Q: How does a binder hold on to a site that mixes acidic side chains, costly to pull out of water, with exposed hydrophobic ones? The target is the DNA-binding protein VF_0530, and the design is a 65-residue minibinder.

Target: MSNQELFSNNPLQGVKLEQVVEELVEQYGWELLHAYLQLNCFKNNPDIKSAVKFLRKTQWAQEKVDNFYLYRLKNLPKPDDVQYELPPRDRVIPEDHKPGEPCELSFSDAKRIMEKKETKQRARARKQRSNASNPWGN

Starting design: NEDEDSEEQERSWKRRSIRRVRRQMRKLMRLYKRLKRSGEGSEEQLRYIVFLYNLLRRTLRKLQQ

Co-folded model of the target and the binder:
Amino acid sequence: MSNQELFSNNPLQGVKLEQVVEELVEQYGWELLHAYLQLNCFKNNPDIKSAVKFLRKTQWAQEKVDNFYLYRLKNLPKPDDVQYELPPRDRVIPEDHKPGEPCELSFSDAKRIMEKKETKQRARARKQRSNASNPWGN
Amino acid sequence: NEDEDSEEQERSWKRRSIRRVRRQMRKLMRLYKRLKRSGEGSEEQLRYIVFLYNLLRRTLRKLQQ
């Protein structure tokens, strides 16, 4: 099986970053995308060209956007652990994972997700501080 | 400053990603060795494990640049 054939079921195959951003903005709009992705390029006077320029130079942000394309816009099932660690564009998507209708998104759900992140971050910081304080206890 | 915050986020993301990628590579290596030793792995399964390992290795090299 050729390497190119293995990637043929990936919806990002042959799709330029500009098209990814265009499709996301058409479906969800800048404000809702910002609410979920927390990228300033979607907030401050957003436009397609400036967003794409930022994403091209910022690998973690580009992967965040590409992930959103696959699993929210195309509504694919979650990747397995190995595929999760690969860049979205390098993933082998199982043949039985087919694009569905775009996920319905909401500002209230985005807010809830961000609150969960903050709670986990505070819990980790508290645990690290507790472990890094006086280990002798007294 | 958005550019400085983004660079810090990228560095932190890279460190976390490197750890996770290495963990998956070790899991694949252990799986490969187990299947090879037991004789249970088909040639196709073993080739696919090697293919996945090499994809992760390429990803790791990019993260370490």
């Amino acid at each position: 099986m050729s390497n190119q054939e293995l990637f043929s079921n990936n919806p990002l195959q042959g799709v330029k970053l500009e098209q990814v951003v265009e499709e996301l903005v058409e479906q969800y709009g800048w404000e809702l995308l910002h609410a979920y992705l927390q990228l300033n390029c979607f907030k401050n006077n957003p436009d397609i060209k400036s967003a794409v320029k930022f994403l091209r130079k910022t690998q973690w942000a580009q992967e965040k956007v590409d992930n959103f394309y696959l699993y929210r816009l195309k509504n694919l099932p979650k990747p397995d652990d190995v595929q999760y660690e690969l860049p979205p564009r390098d993933r082998v998507i199982p043949e039985d994972h087919k694009p569905g209708e775009p996920c319905e998104l909401s500002f209230s759900d985005a807010k809830r997700i961000m609150e969960k992140k903050e709670t986990k971050q505070r819990a980790r910081a508290r645990k690290q501080r507790s472990n890094a304080s006086n280990p002798w206890g007294n | 400053n958005e550019d400085e915050d983004s660079e810090e986020q990228e560095r932190s993301w890279k460190r976390r990603s490197i750890r996770r990628v290495r963990r998956q590579m070790r899991k694949l290596m252990r799986l490969y060795k187990r299947l090879k030793r037991s004789g249970e792995g088909s040639e196709e399964q073993l080739r696919y494990i090697v293919f996945l390992y090499n994809l992760l290795r390429r990803t790791l090299r990019k993260l370490q640049q």

A: It has to suit both chemistries with its two helices. Every structure and binding effect here is computed, not measured.

Q: Trial 1 puts K27R/F51K into the binder. What happens?

A: Lys27 grazes target Asp81, while Phe51 rests on target Asn3, Leu6, Phe7 and Val92. The predicted effect is negative. Arg27 gains a salt bridge to Asp81, but Lys51 holds nothing steadily, probably because charge suits that largely hydrophobic patch poorly.

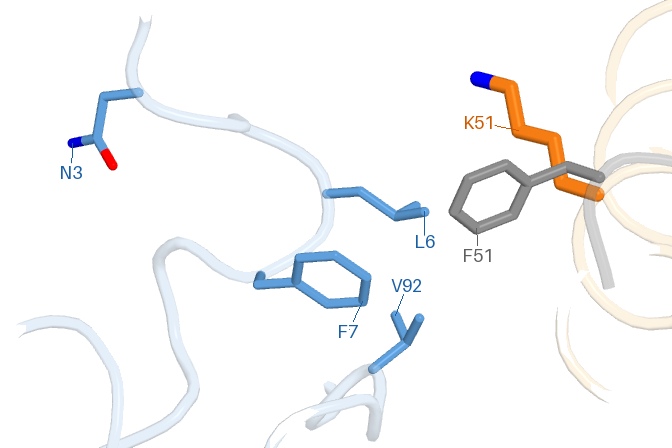
F51K beside target Asn3, Leu6, Phe7 and Val92, with the old side chain gray, the new orange and the target's residues blue. The close-ups each come from a single predicted structure, whose polar contacts are dashed; some don't hold up in repeat predictions, and the text doesn't count them.

Q: And trial 2, Q24H/L56Y?

A: Gln24 touches target Asp81 and Glu85, and Leu56 touches target Leu86. This variant is predicted to bind much more weakly. His24 loses Asp81, while Tyr56 adds Glu85 and a hydrogen bond to target Val82's backbone. These contacts don't explain so large a drop.

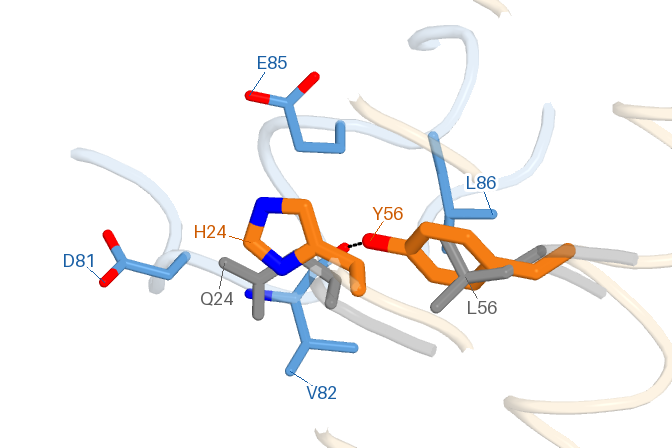
Q24H/L56Y with target Asp81, Val82, Glu85 and Leu86.

Q: What about F51Y/K62A in trial 3?

A: Phe51 covers the hydrophobic patch, and Lys62 brushes target Asp90. The predicted effect is strongly negative. Tyr51 keeps only target Leu6, Ala62 has no stable partner, and binder Leu55 loses target Phe7. The added hydroxyl may be hard to bury.

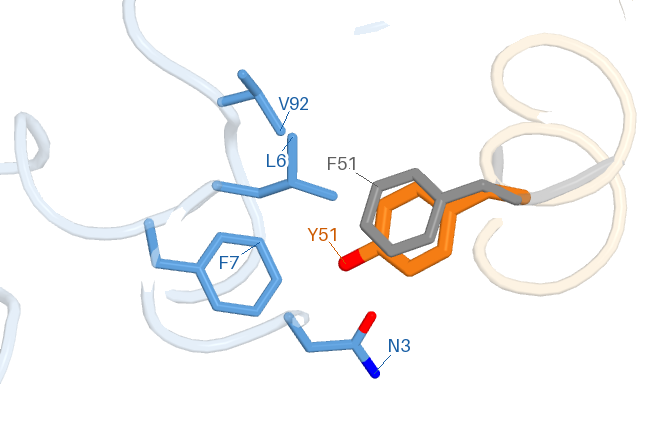
F51Y with target Asn3, Leu6, Phe7 and Val92.

Q: How does trial 4, E2P/S17K, fare?

A: Glu2, in a loop, skims target Asn40; Ser17, on the first helix, has no lasting contact. The predicted effect is positive, making this the current lead. Pro2 holds nothing, but Lys17 lies against target Glu85, forming a salt bridge and a hydrogen bond to its backbone. That pairing plausibly helps, though the two substitutions aren't separated.

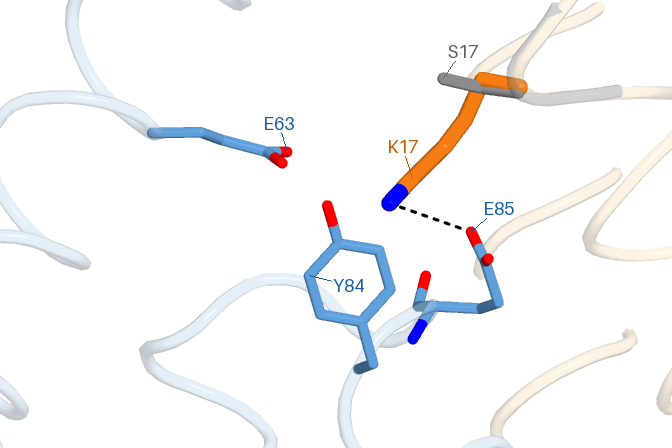
S17K with target Glu63, Tyr84 and Glu85.

Q: What does K17R/L28Y do to that lead in trial 5?

A: Lys17 holds target Glu85, and Leu28 meets target Val82. Binding is predicted to be weaker. Arg17 bridges target Glu63 and Glu85 but stops packing against the latter. Tyr28 keeps Val82 while binder Leu52 loses it, so poorer packing may outweigh the extra salt bridge.

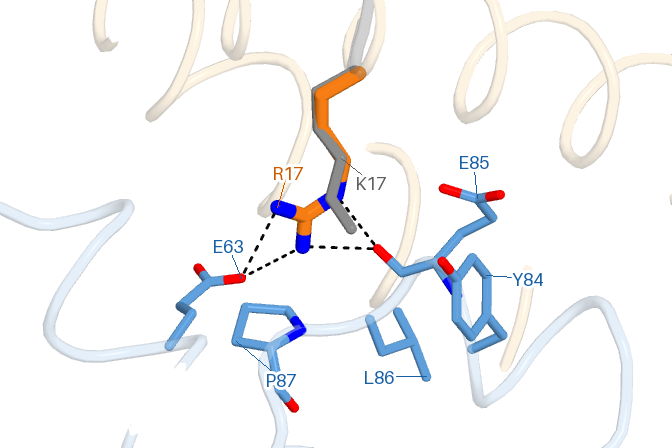
K17R with target Glu63, Glu85 and their neighbours.

Q: And Q9Y/F51I, trial 6?

A: Gln9 lies on target Trp60, and Phe51 on target Asn3, Leu6 and Phe7. The variant is predicted to bind more tightly and becomes the current lead. Tyr9 keeps Trp60; Ile51 keeps just Leu6. The binder shifts, bringing its Glu4 against Trp60 and moving its Arg16 away from target Arg124. Aromatic packing and reduced repulsion could both contribute.

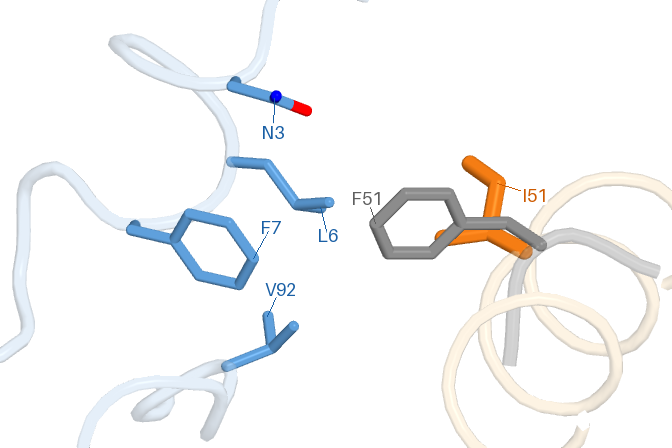
F51I with target Asn3, Leu6, Phe7 and Val92.

Q: Trial 7 is R20K/L55M. What follows?

A: Arg20 forms a salt bridge with target Glu85, and Leu55 sits against target Leu6, Phe7 and Leu86. Predicted binding is essentially unchanged, so the current lead stays. Lys20 touches Glu85 without the bridge, and binder Met55 and Ile51 both lose Leu6. Preserving charge and hydrophobicity may be enough.

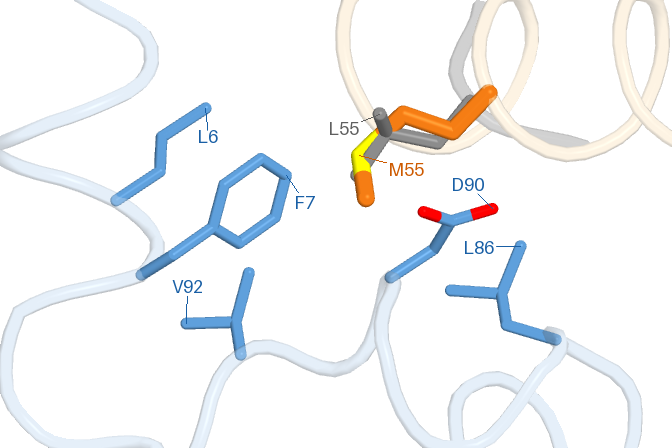
L55M with target Leu6, Phe7 and Leu86.

Q: What of trial 8, K17E/R20Q?

A: Both original residues pair with target Glu85. The predicted effect is strongly negative, and the binder can't be placed reliably. Removing two positive charges and adding a negative one probably turns attraction into repulsion.

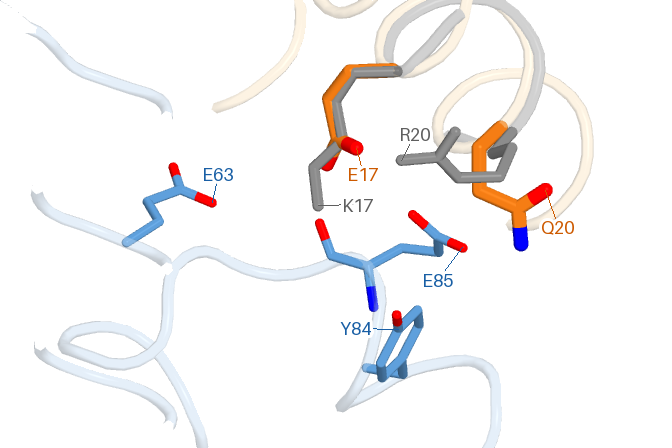
K17E/R20Q laid onto the earlier design's pose, with target Glu63, Tyr84 and Glu85.

Q: And K17H/Y48F in trial 9?

A: Lys17 engages target Glu85, and Tyr48 leans on target Val92. Much weaker binding is predicted, in a different pose. His17 only grazes target Gln59, and Phe48 has no steady partner. Histidine, shorter and mostly neutral, likely can't replace lysine's salt bridge.

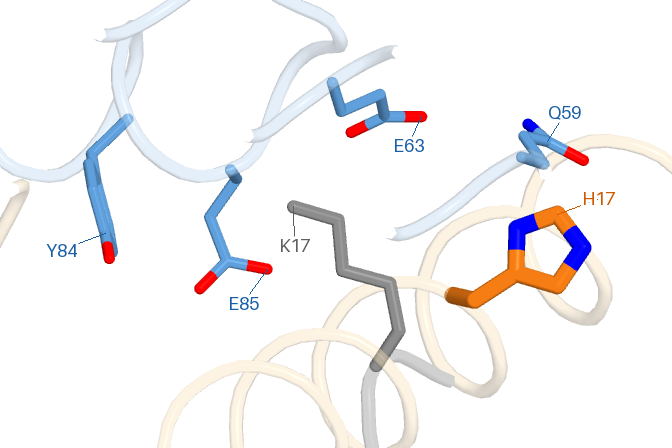
K17H with target Gln59, Glu63, Tyr84 and Glu85.

Q: How does trial 10, D5I/L52K, turn out?

A: Asp5, in the binder's opening loop, hydrogen-bonds to target Asn40 and touches target Phe54; Leu52 meets target Val82. The predicted effect is negative. Ile5 loses both contacts, and binder Glu4 stops packing against target Trp60. Lys52 still reaches Val82, but its charge may be unwelcome there.

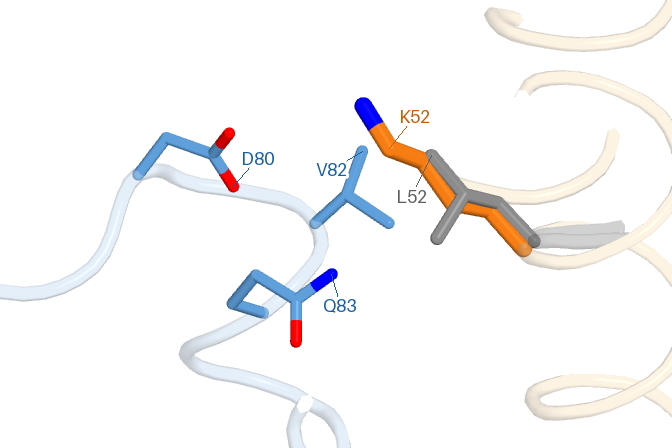
L52K with target Asp80, Val82 and Gln83.

Q: What about E4Y/R20D, trial 11?

A: Glu4 holds target Trp60 through packing and a backbone hydrogen bond, while Arg20 pairs with target Glu85. This design is predicted to bind more weakly. Tyr4 lets go, and Asp20 puts a negative charge beside Glu85, presumably repelling it.

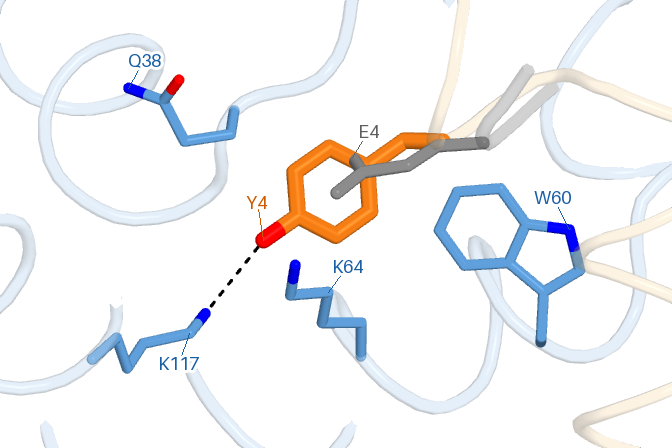
E4Y with target Gln38, Trp60, Lys64 and Lys117.

Q: And trial 12, E4S/K17T?

A: Glu4 and Lys17 start on target Trp60 and Glu85, respectively. The predicted effect is negative. Ser4 touches Trp60 without the hydrogen bond, and Thr17 makes no stable contact, probably lacking both reach and charge.

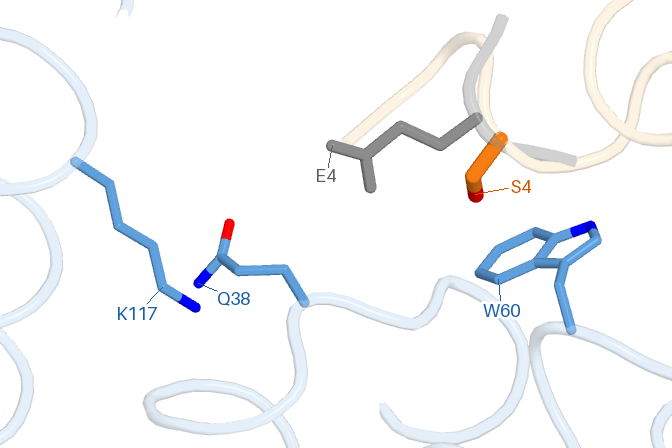
E4S with target Gln38, Trp60 and Lys117.

Q: What does I51W/L56R do in trial 13?

A: Ile51 touches target Leu6, and Leu56 sits against target Val82 and Leu86. Binding is predicted to be far weaker, with no dependable pose from which to read contacts. A bulky ring and a charge may both disrupt the second helix's hydrophobic fit.

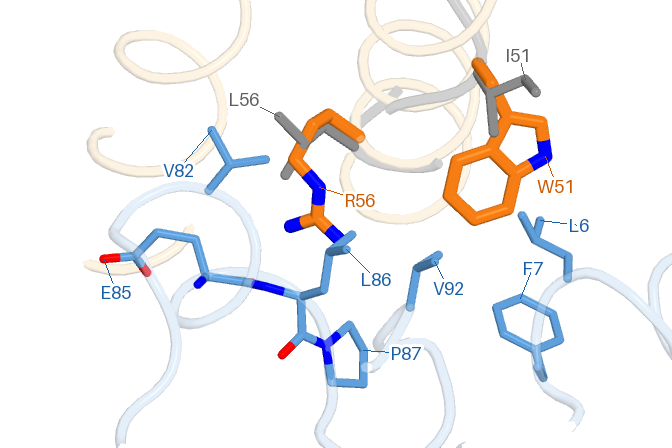
I51W/L56R laid onto the earlier design's pose, with target Leu6, Phe7, Val82 and Leu86.

Q: Trial 14 brings L52V/L55V. With what result?

A: Leu52 covers target Val82, and Leu55 spans target Leu6, Phe7 and Leu86. The predicted effect is negative. Val52 only skims the surface, and Val55 touches target Leu86 and Asp90. Valine seems too short, even though binder Tyr48 gains a hydrogen bond to target Gln83.

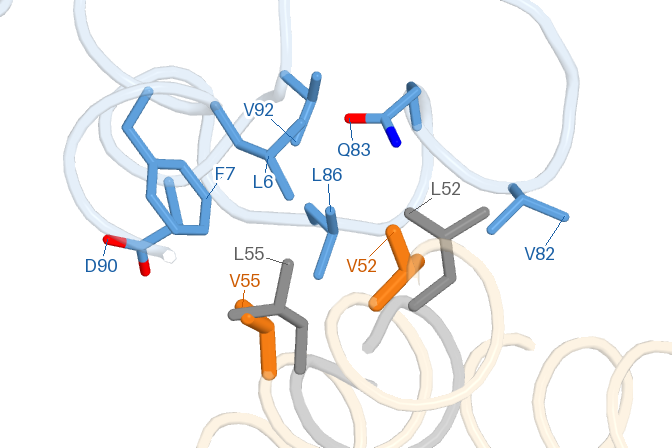
L52V/L55V with target Leu6, Phe7, Val82, Gln83, Leu86 and Asp90.

Q: And K17S/I51F in trial 15?

A: Lys17 pairs with target Glu85, and Ile51 meets target Leu6. With both starting residues restored, the design is predicted to bind more weakly. Phe51 regains target Asn3 and Phe7, but Ser17 loses Glu85, and binder Trp13 loses target Glu63. The ring's wider coverage apparently doesn't compensate.

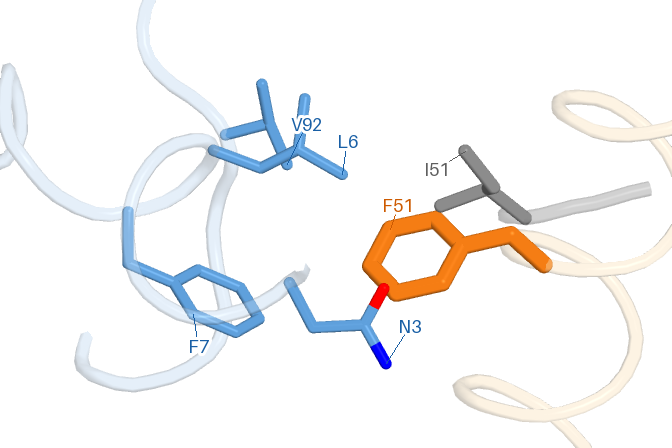
I51F with target Asn3, Leu6, Phe7 and Val92.

Q: How about trial 16, D5N/L55R?

A: Asp5 contacts target Asn40 and Phe54; Leu55 contacts target Leu6, Phe7 and Leu86. The predicted effect is negative. Asn5 moves to target Trp60. Arg55 keeps Phe7 and hydrogen-bonds to target Asp90's backbone, and binder Tyr48 bonds to target Gln83, but these polar gains probably don't repay the lost packing.

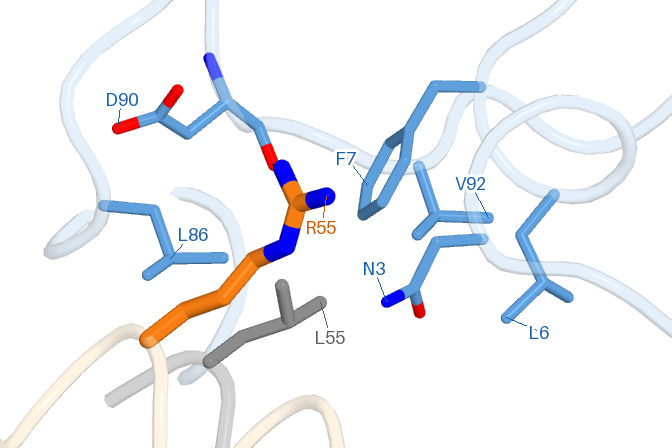
L55R with target Leu6, Phe7, Leu86 and Asp90.

Q: Which design is best overall?

A: The lead from trial 6, carrying E2P/Q9Y/S17K/F51I. It is predicted to bind more tightly than the starting design, with a confidently modelled interface.

Final design: NPDEDSEEYERSWKRRKIRRVRRQMRKLMRLYKRLKRSGEGSEEQLRYIVILYNLLRRTLRKLQQ

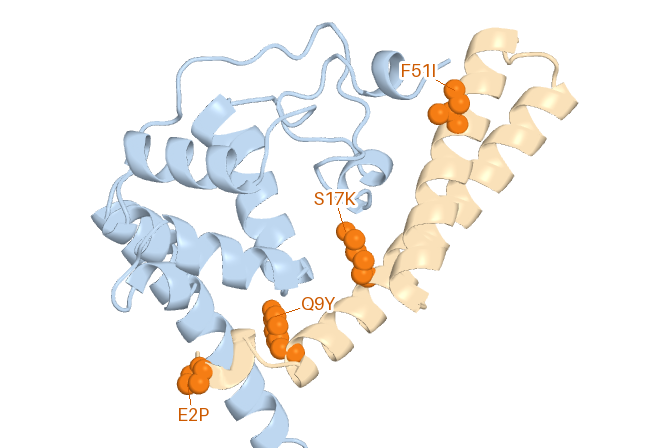
The final complex, with the target pale blue, the binder pale orange and the side chains that differ from the start as orange spheres.

Q: So what does this target want from a binder?

A: The substitutions come in pairs, so lessons about single positions are inferences. On the first helix, the predictions favor long, positive side chains facing target Glu85: lysine at 17, and arginine or lysine at 20. Binder Glu4, Tyr9, Glu10 and Trp13 gather around target Trp60, while binder Asp5 ties the loop to target Asn40.

On the second helix, they favor medium-sized hydrophobic residues against target Leu6, Phe7, Val82 and Leu86: isoleucine at 51 and leucines at 52, 55 and 56, with methionine apparently tolerated at 55. They disfavor acids facing Glu85, short or neutral residues at 17, and charges, polar rings or shortened side chains at those four hydrophobic positions. An extra hydrogen bond or salt bridge is no assurance of tighter predicted binding when packing is lost along the way.